A tryptophan on a short helical stretch is the landmark of this site, lying a turn along from a patch of alanines. The target is a DUF1508 domain-containing protein from Curtobacterium, possibly a single domain of it, and the binder is a nanobody.

Target sequence: MQAITWRHDSGAHWTARRDGIVVGTIDQGQGYELHSTDGTIRGSHNSLGNAQAQLDAWAAWTIGPDRS

Starting nanobody: EVQLVESGGGLVQPGGSLRLSCAASGFTADIYLTAWFRQAPGKEREGVSGILNVAGITYYADSVKGRFTISSDNAKNTVYLQMNSLRPEDTAVYYCARFEIDPSPPVSYVSGEYWGKGTLVTVSS

Structure prediction before any mutation:
Amino acid sequence: MQAITWRHDSGAHWTARRDGIVVGTIDQGQGYELHSTDGTIRGSHNSLGNAQAQLDAWAAWTIGPDRS
Amino acid sequence: EVQLVESGGGLVQPGGSLRLSCAASGFTADIYLTAWFRQAPGKEREGVSGILNVAGITYYADSVKGRFTISSDNAKNTVYLQMNSLRPEDTAVYYCARFEIDPSPPVSYVSGEYWGKGTLVTVSS
């Protein structure tokens, strides 16, 4: 399982990377709007942490950890 | 000691229903995903469904959408997978997993990973 690194690119915009590859973005308006790069995940959240958690959970669930 | 205990597996006819339970104890994380994975003989383990304990977010594999429903009873620290319209291809060992998430900026990551022992579901005539 690889960590997702979040970067605050500008005032209301964040970019998530895993292994150097952009996997999602968050844009802040009235709430925090998460979009995955492949379009499969979208979410509106009241906090940055919850938006980040949605993407982390998606990555954990879709890739699945090694059973070992 | 942290623990995940699955139950509810068994033999069921095609078109039938089962409800799996995953009872959790000993966990202290504030944000976590509880997820079901399955592995059929000769196949890779695949994600089935997951529920994030914040924001009411659920995840489903395309193959189970409309047939399976994940839910939680946080007072009992238990997650359920209601499986309806079961098919022979749903036959697998179903595993409950919990992924603890640390959303501390600038890095959010899975800070813990725990697995149950699995419960067998067999869908056959």

Numbering is sequential along each chain. All structures and outcomes here were computed, and none was tested experimentally.

At the start, the nanobody's L33, L52, Y59 and I101 surrounded the target's helical A57, while its CDR3 hydrogen-bonded to the target's I4, W6 and D56. Every change below is in the nanobody.

## Mutant 1: L52→K

L52→K, in CDR2, was predicted to destabilize the complex. The leucine had rested on the target's A53 and A57, and the mutant could not be placed reliably. Alanine methyl groups probably offered little to compensate lysine's charge.

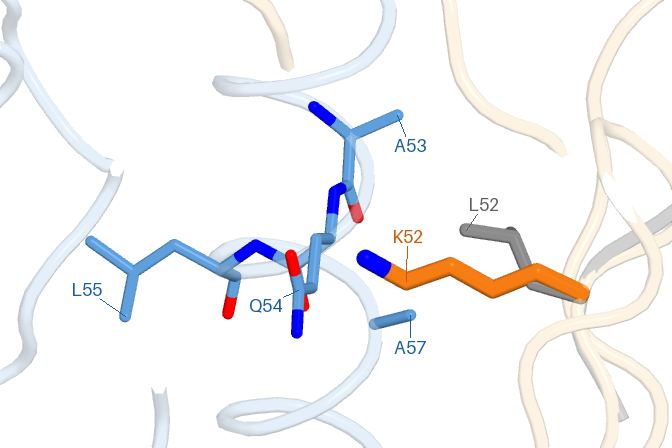
L52→K laid onto the earlier pose near A53, Q54, L55 and A57, with the old side chain gray, the new one orange and target residues blue. Dashes in these pictures mark polar contacts in a single prediction; the description keeps to bonds found in a majority of the models.

## Mutant 2: I57→V

With I57→V in CDR2, the modelled interface held level. The shorter side chain kept the target's Q54 but lost H45, and framework F37 left the target's G64. Neither lost contact seemed essential.

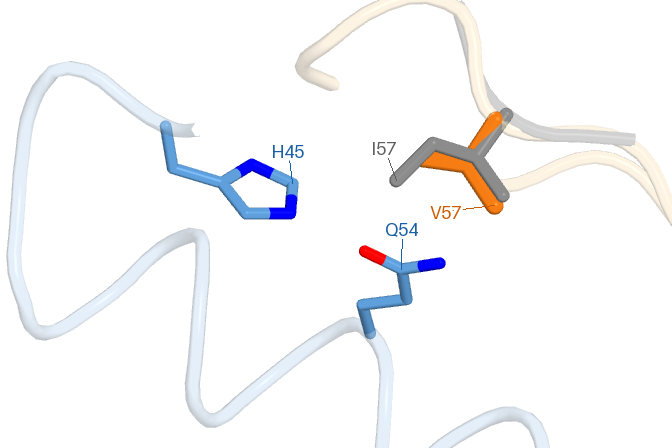
I57→V beside the target's H45 and Q54.

## Mutant 3: G50→R + S108→K

The modelled interface deteriorated sharply with G50→R + S108→K. G50 in CDR2 had grazed the target's W61, while S108 in CDR3 had paired with the I4 backbone and hydrogen-bonded to W6 and D56. No dependable arrangement emerged, and either long, charged replacement could have caused crowding.

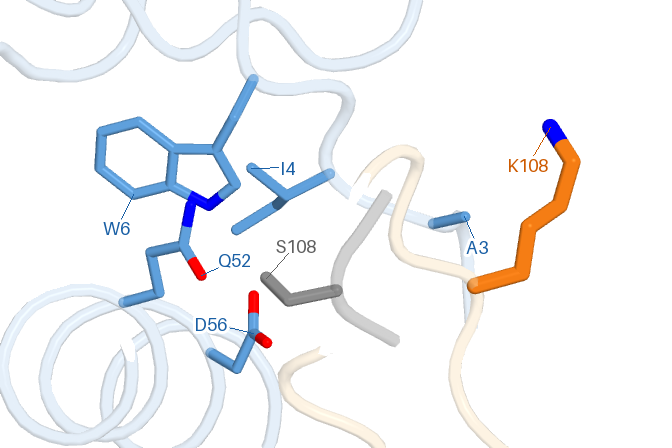
S108→K laid onto the earlier pose near the target's I4, W6, Q52 and D56.

## Mutant 4: L52→Q + I101→H

L52→Q + I101→H was predicted to destabilize the complex, whose geometry became uncertain. Both original residues had covered the target's A53 and A57, with I101 in CDR3 also touching D56. More polar side chains probably suited this patch poorly, though their effects could not be separated.

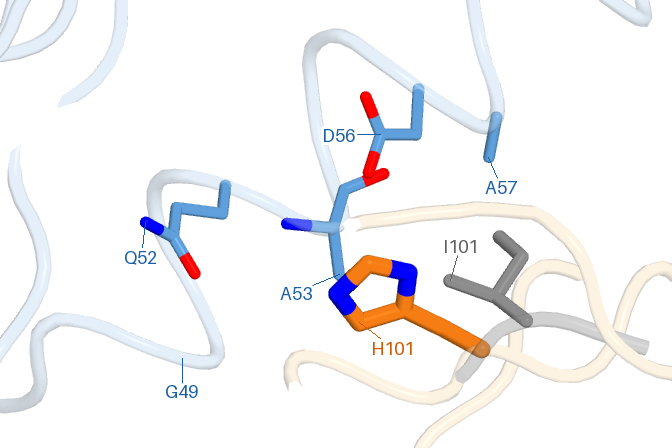
I101→H near the target's A53, D56 and A57.

## Mutant 5: S108→R

S108→R left predicted stability about the same. Arginine kept the backbone bond to the target's I4, lay against W6, hydrogen-bonded to G49 and Q52, and formed a salt bridge with D56. Losses at the nanobody's P103, V110 and W115 may have offset these gains. Since a long cation fitted here, G50→R became the likelier culprit in mutant 3.

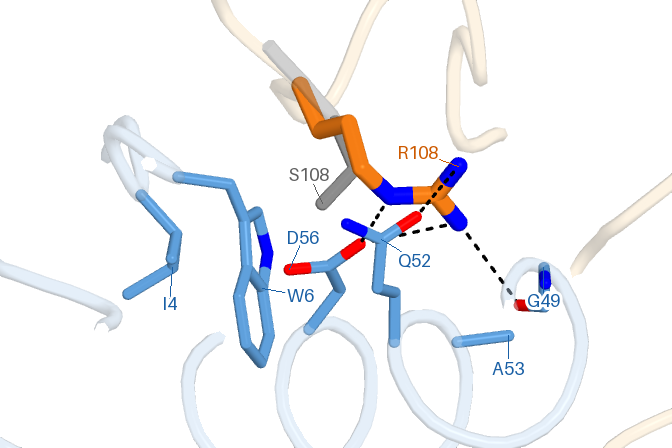
S108→R among the target's I4, W6, G49, Q52 and D56.

## Mutant 6: I31→S

The modelled interface was essentially unaffected by I31→S in CDR1. Isoleucine had only brushed the target's N50 and A53, and serine still brushed A53, so there was apparently little packing to lose.

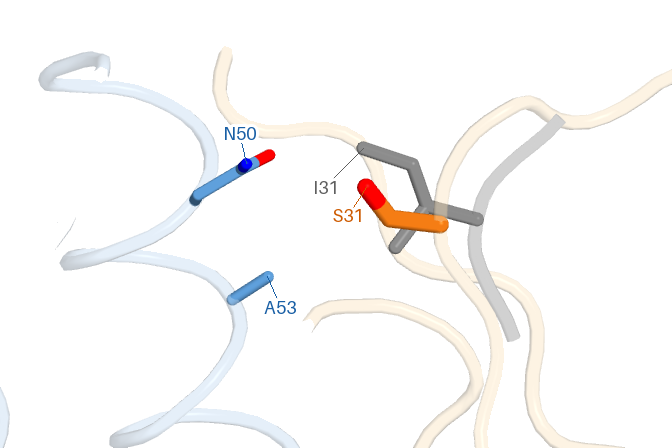
I31→S near the target's N50 and A53.

## Mutant 7: I57→L + P105→A

I57→L + P105→A made no appreciable difference to the modelled interface. Leucine, like valine, kept the target's Q54 and gave up H45. In CDR3, alanine skimmed the target's Q52 as proline had. The starting design remained the running best.

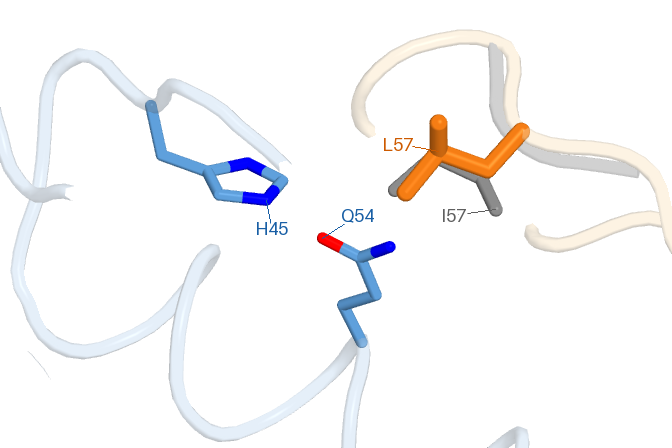
I57→L beside the target's H45 and Q54.

## Mutant 8: L52→P + I101→L

Under L52→P + I101→L, the modelled interface deteriorated. No trustworthy placement replaced the old contacts around the target's A53 and A57. Both replacements were nonpolar, so shape may have mattered: proline constrains the backbone, and leucine branches farther out than isoleucine.

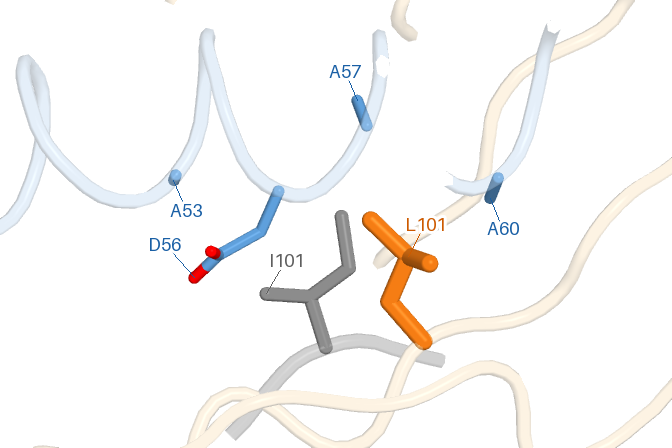
I101→L near the target's A53, D56, A57 and A60.

## Mutant 9: L33→I + S108→A

L33→I + S108→A was predicted to destabilize the complex, leaving the binding mode unresolved. L33 in CDR1 had lain against the target's A57 and W61. Altered branching there, or loss of the serine hydroxyl near the target's W6 and D56, could have been responsible.

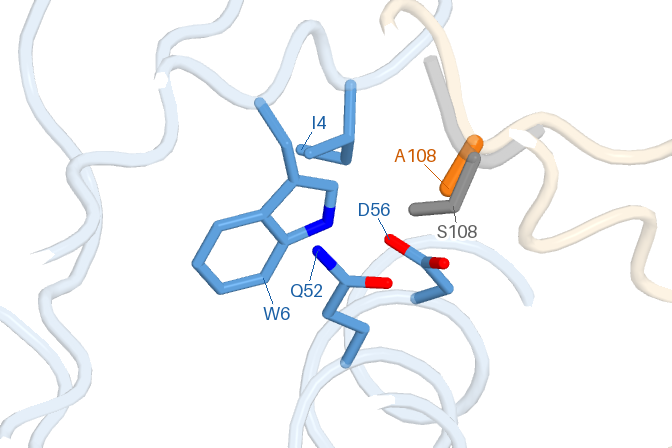
S108→A near the target's I4, W6, Q52 and D56.

## Mutant 10: L52→I + V54→A

The modelled interface deteriorated with L52→I + V54→A, both in CDR2, and the nanobody's position became doubtful. Isoleucine reshaped the side chain over the target's A53 and A57, while alanine shortened the one touching N50. Every L52 replacement had fared worse, suggesting a close fit, although only lysine was tested alone.

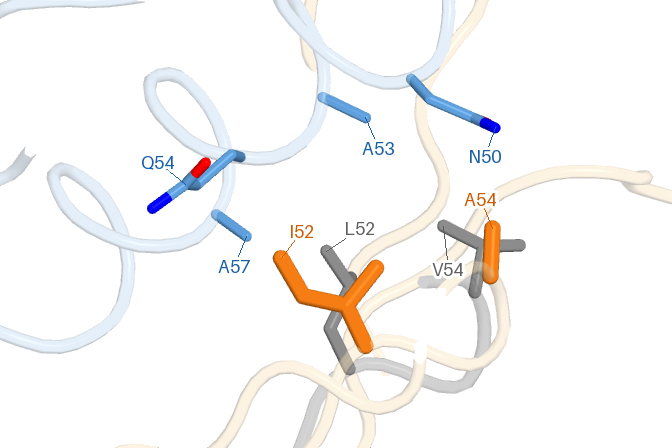
L52→I + V54→A near the target's N50, A53, Q54 and A57.

## Mutant 11: P103→V + S104→T

With P103→V + S104→T in CDR3, the modelled interface improved greatly. Proline had met the target's G49, and valine reached A53 as well, plausibly filling space over these small helix residues. Neither serine nor threonine made a lasting contact, but an effect on loop shape could not be excluded. The pair became the running best.

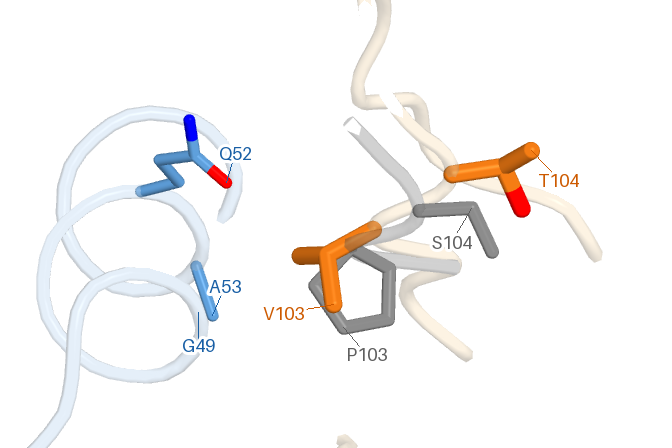
P103→V + S104→T beside the target's G49, Q52 and A53.

## Mutant 12: P106→G

P106→G, also in CDR3, was predicted to stabilize the complex. The backbone bond to the target's W6 persisted, and the backbones of neighbouring T104 and P105 gained hydrogen bonds to the target's Q52. Glycine's flexibility probably let the loop settle closer. The change joined the running best.

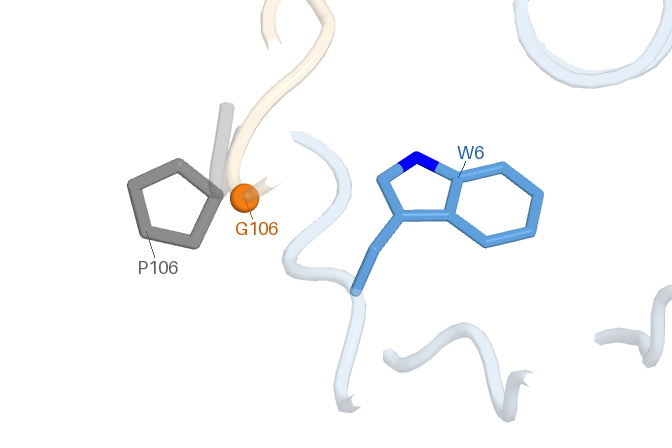
P106→G beside the target's W6.

## Mutant 13: I57→V

On this background, I57→V left the modelled interface much as it was. Both side chains touched the target's Q54, and a new hydrogen bond from the nanobody's Y59 to the target's W58 backbone brought no clear benefit. Isoleucine stayed.

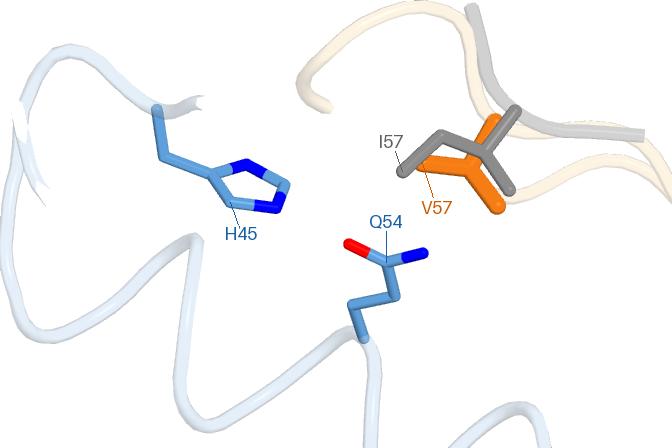
I57→V near the target's H45 and Q54.

## Mutant 14: L33→R

L33→R was predicted to destabilize the complex severely. Arginine still touched the target's A57 and W61 and added a hydrogen bond to the A57 backbone, but the nanobody's Y59 lost A57 and F37 lost G64. The extra bond probably could not pay for a bulky charge in nonpolar surroundings.

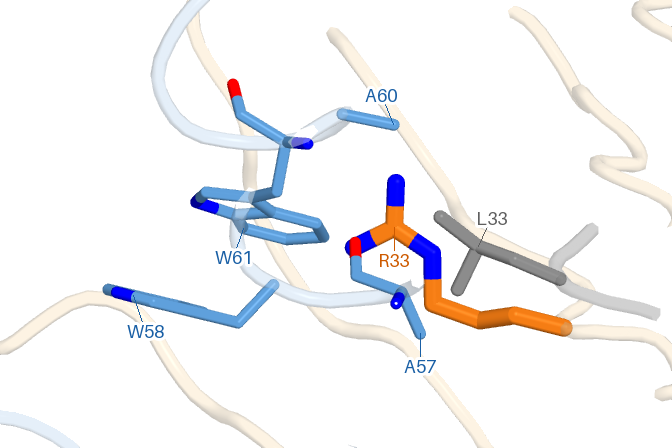
L33→R among the target's A57, W58, A60 and W61.

## Mutant 15: G50→W + V54→L

A steep deterioration of the modelled interface followed G50→W + V54→L. Tryptophan pressed against the target's A57 and W61, where glycine had scarcely reached, while leucine lost valine's contact with N50. The nanobody's I31, F37 and L52 also lost contacts. The large ring may have wedged the surfaces apart, though it was not tested alone.

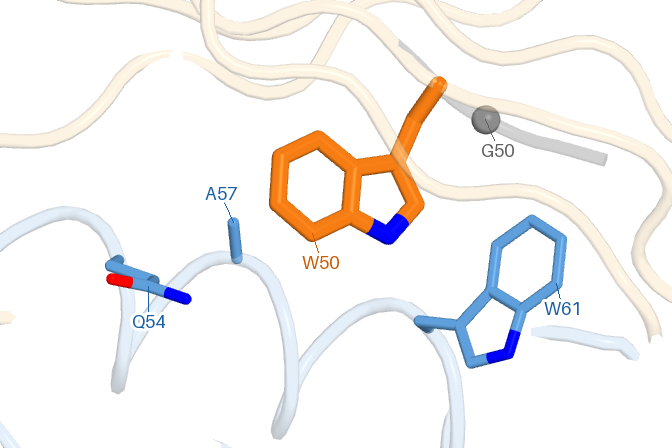
G50→W near the target's Q54, A57 and W61.

## Mutant 16: Y59→Q + I101→G

Y59→Q + I101→G was predicted to destabilize the complex heavily, and no credible arrangement was found. Y59 in CDR2 had spanned the target's I41, A57, W58 and W61 and hydrogen-bonded to the Q54 backbone. Removing its ring along with I101's side chain probably stripped too much nonpolar cover from the helix.

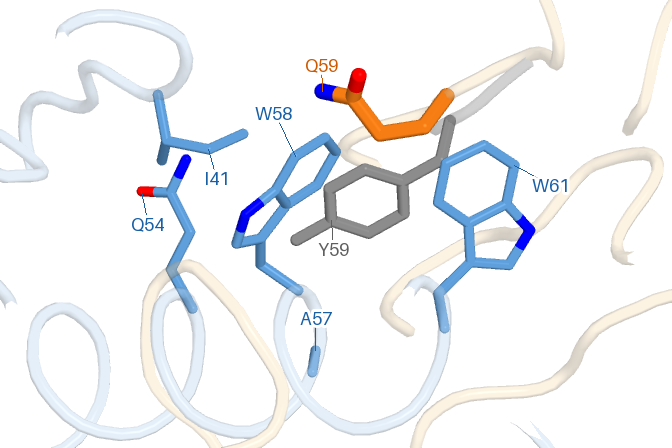
Y59→Q laid onto the earlier pose near the target's I41, Q54, A57, W58 and W61.

## Mutant 17: A35→I + D102→Y

A35→I + D102→Y improved the modelled interface. In CDR1, isoleucine made firm contact with the target's W61, which alanine had hardly reached. This came despite F37 losing the target's G64, L52 losing Q54, and Y59 losing its bond to Q54. Position 102 in CDR3 had no stable contact either way, so better packing was the visible explanation, though removing a charge may have helped. Both changes were kept.

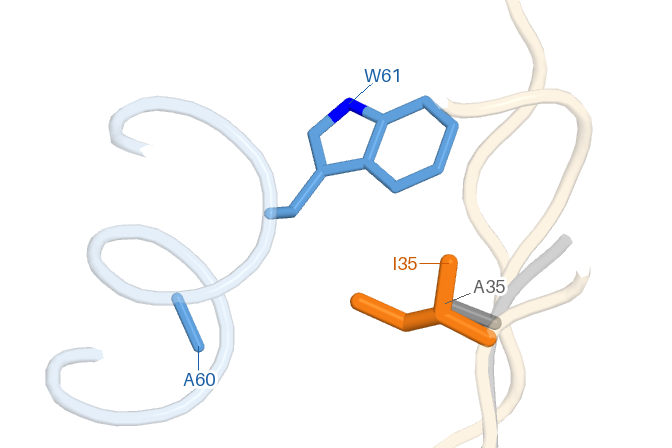
A35→I beside the target's A60 and W61.

## The resulting design

Mutant 17 was the overall best, carrying A35→I + D102→Y + P103→V + S104→T + P106→G. Its interface was modelled with confidence and was much improved over the start.

Final nanobody: EVQLVESGGGLVQPGGSLRLSCAASGFTADIYLTIWFRQAPGKEREGVSGILNVAGITYYADSVKGRFTISSDNAKNTVYLQMNSLRPEDTAVYYCARFEIYVTPGVSYVSGEYWGKGTLVTVSS

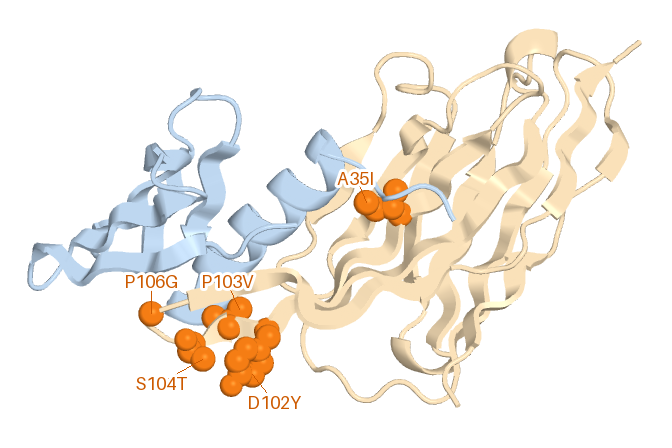
The final complex, with the target pale blue, the nanobody pale orange and the changed side chains as orange spheres.

## What this target wants

The predictions favored closely fitted nonpolar cover along the target's helix: the nanobody's L33, L52 and I101 around A57, V103 over G49 and A53, and I35 and aromatic Y59 against W61. Much of this evidence came from paired changes. They also favored a CDR3 backbone able to bond with the target's I4, W6 and Q52, helped by glycine at 106. Position 108 accepted serine or arginine as a partner for the target's D56, while positions 31 and 57 tolerated smaller side chains.

The predictions argued against positive charge at nanobody positions 33 and 52 and, less directly, against bulk at 50 or replacing Y59 and I101. Extra hydrogen bonds did not help when packing elsewhere was lost.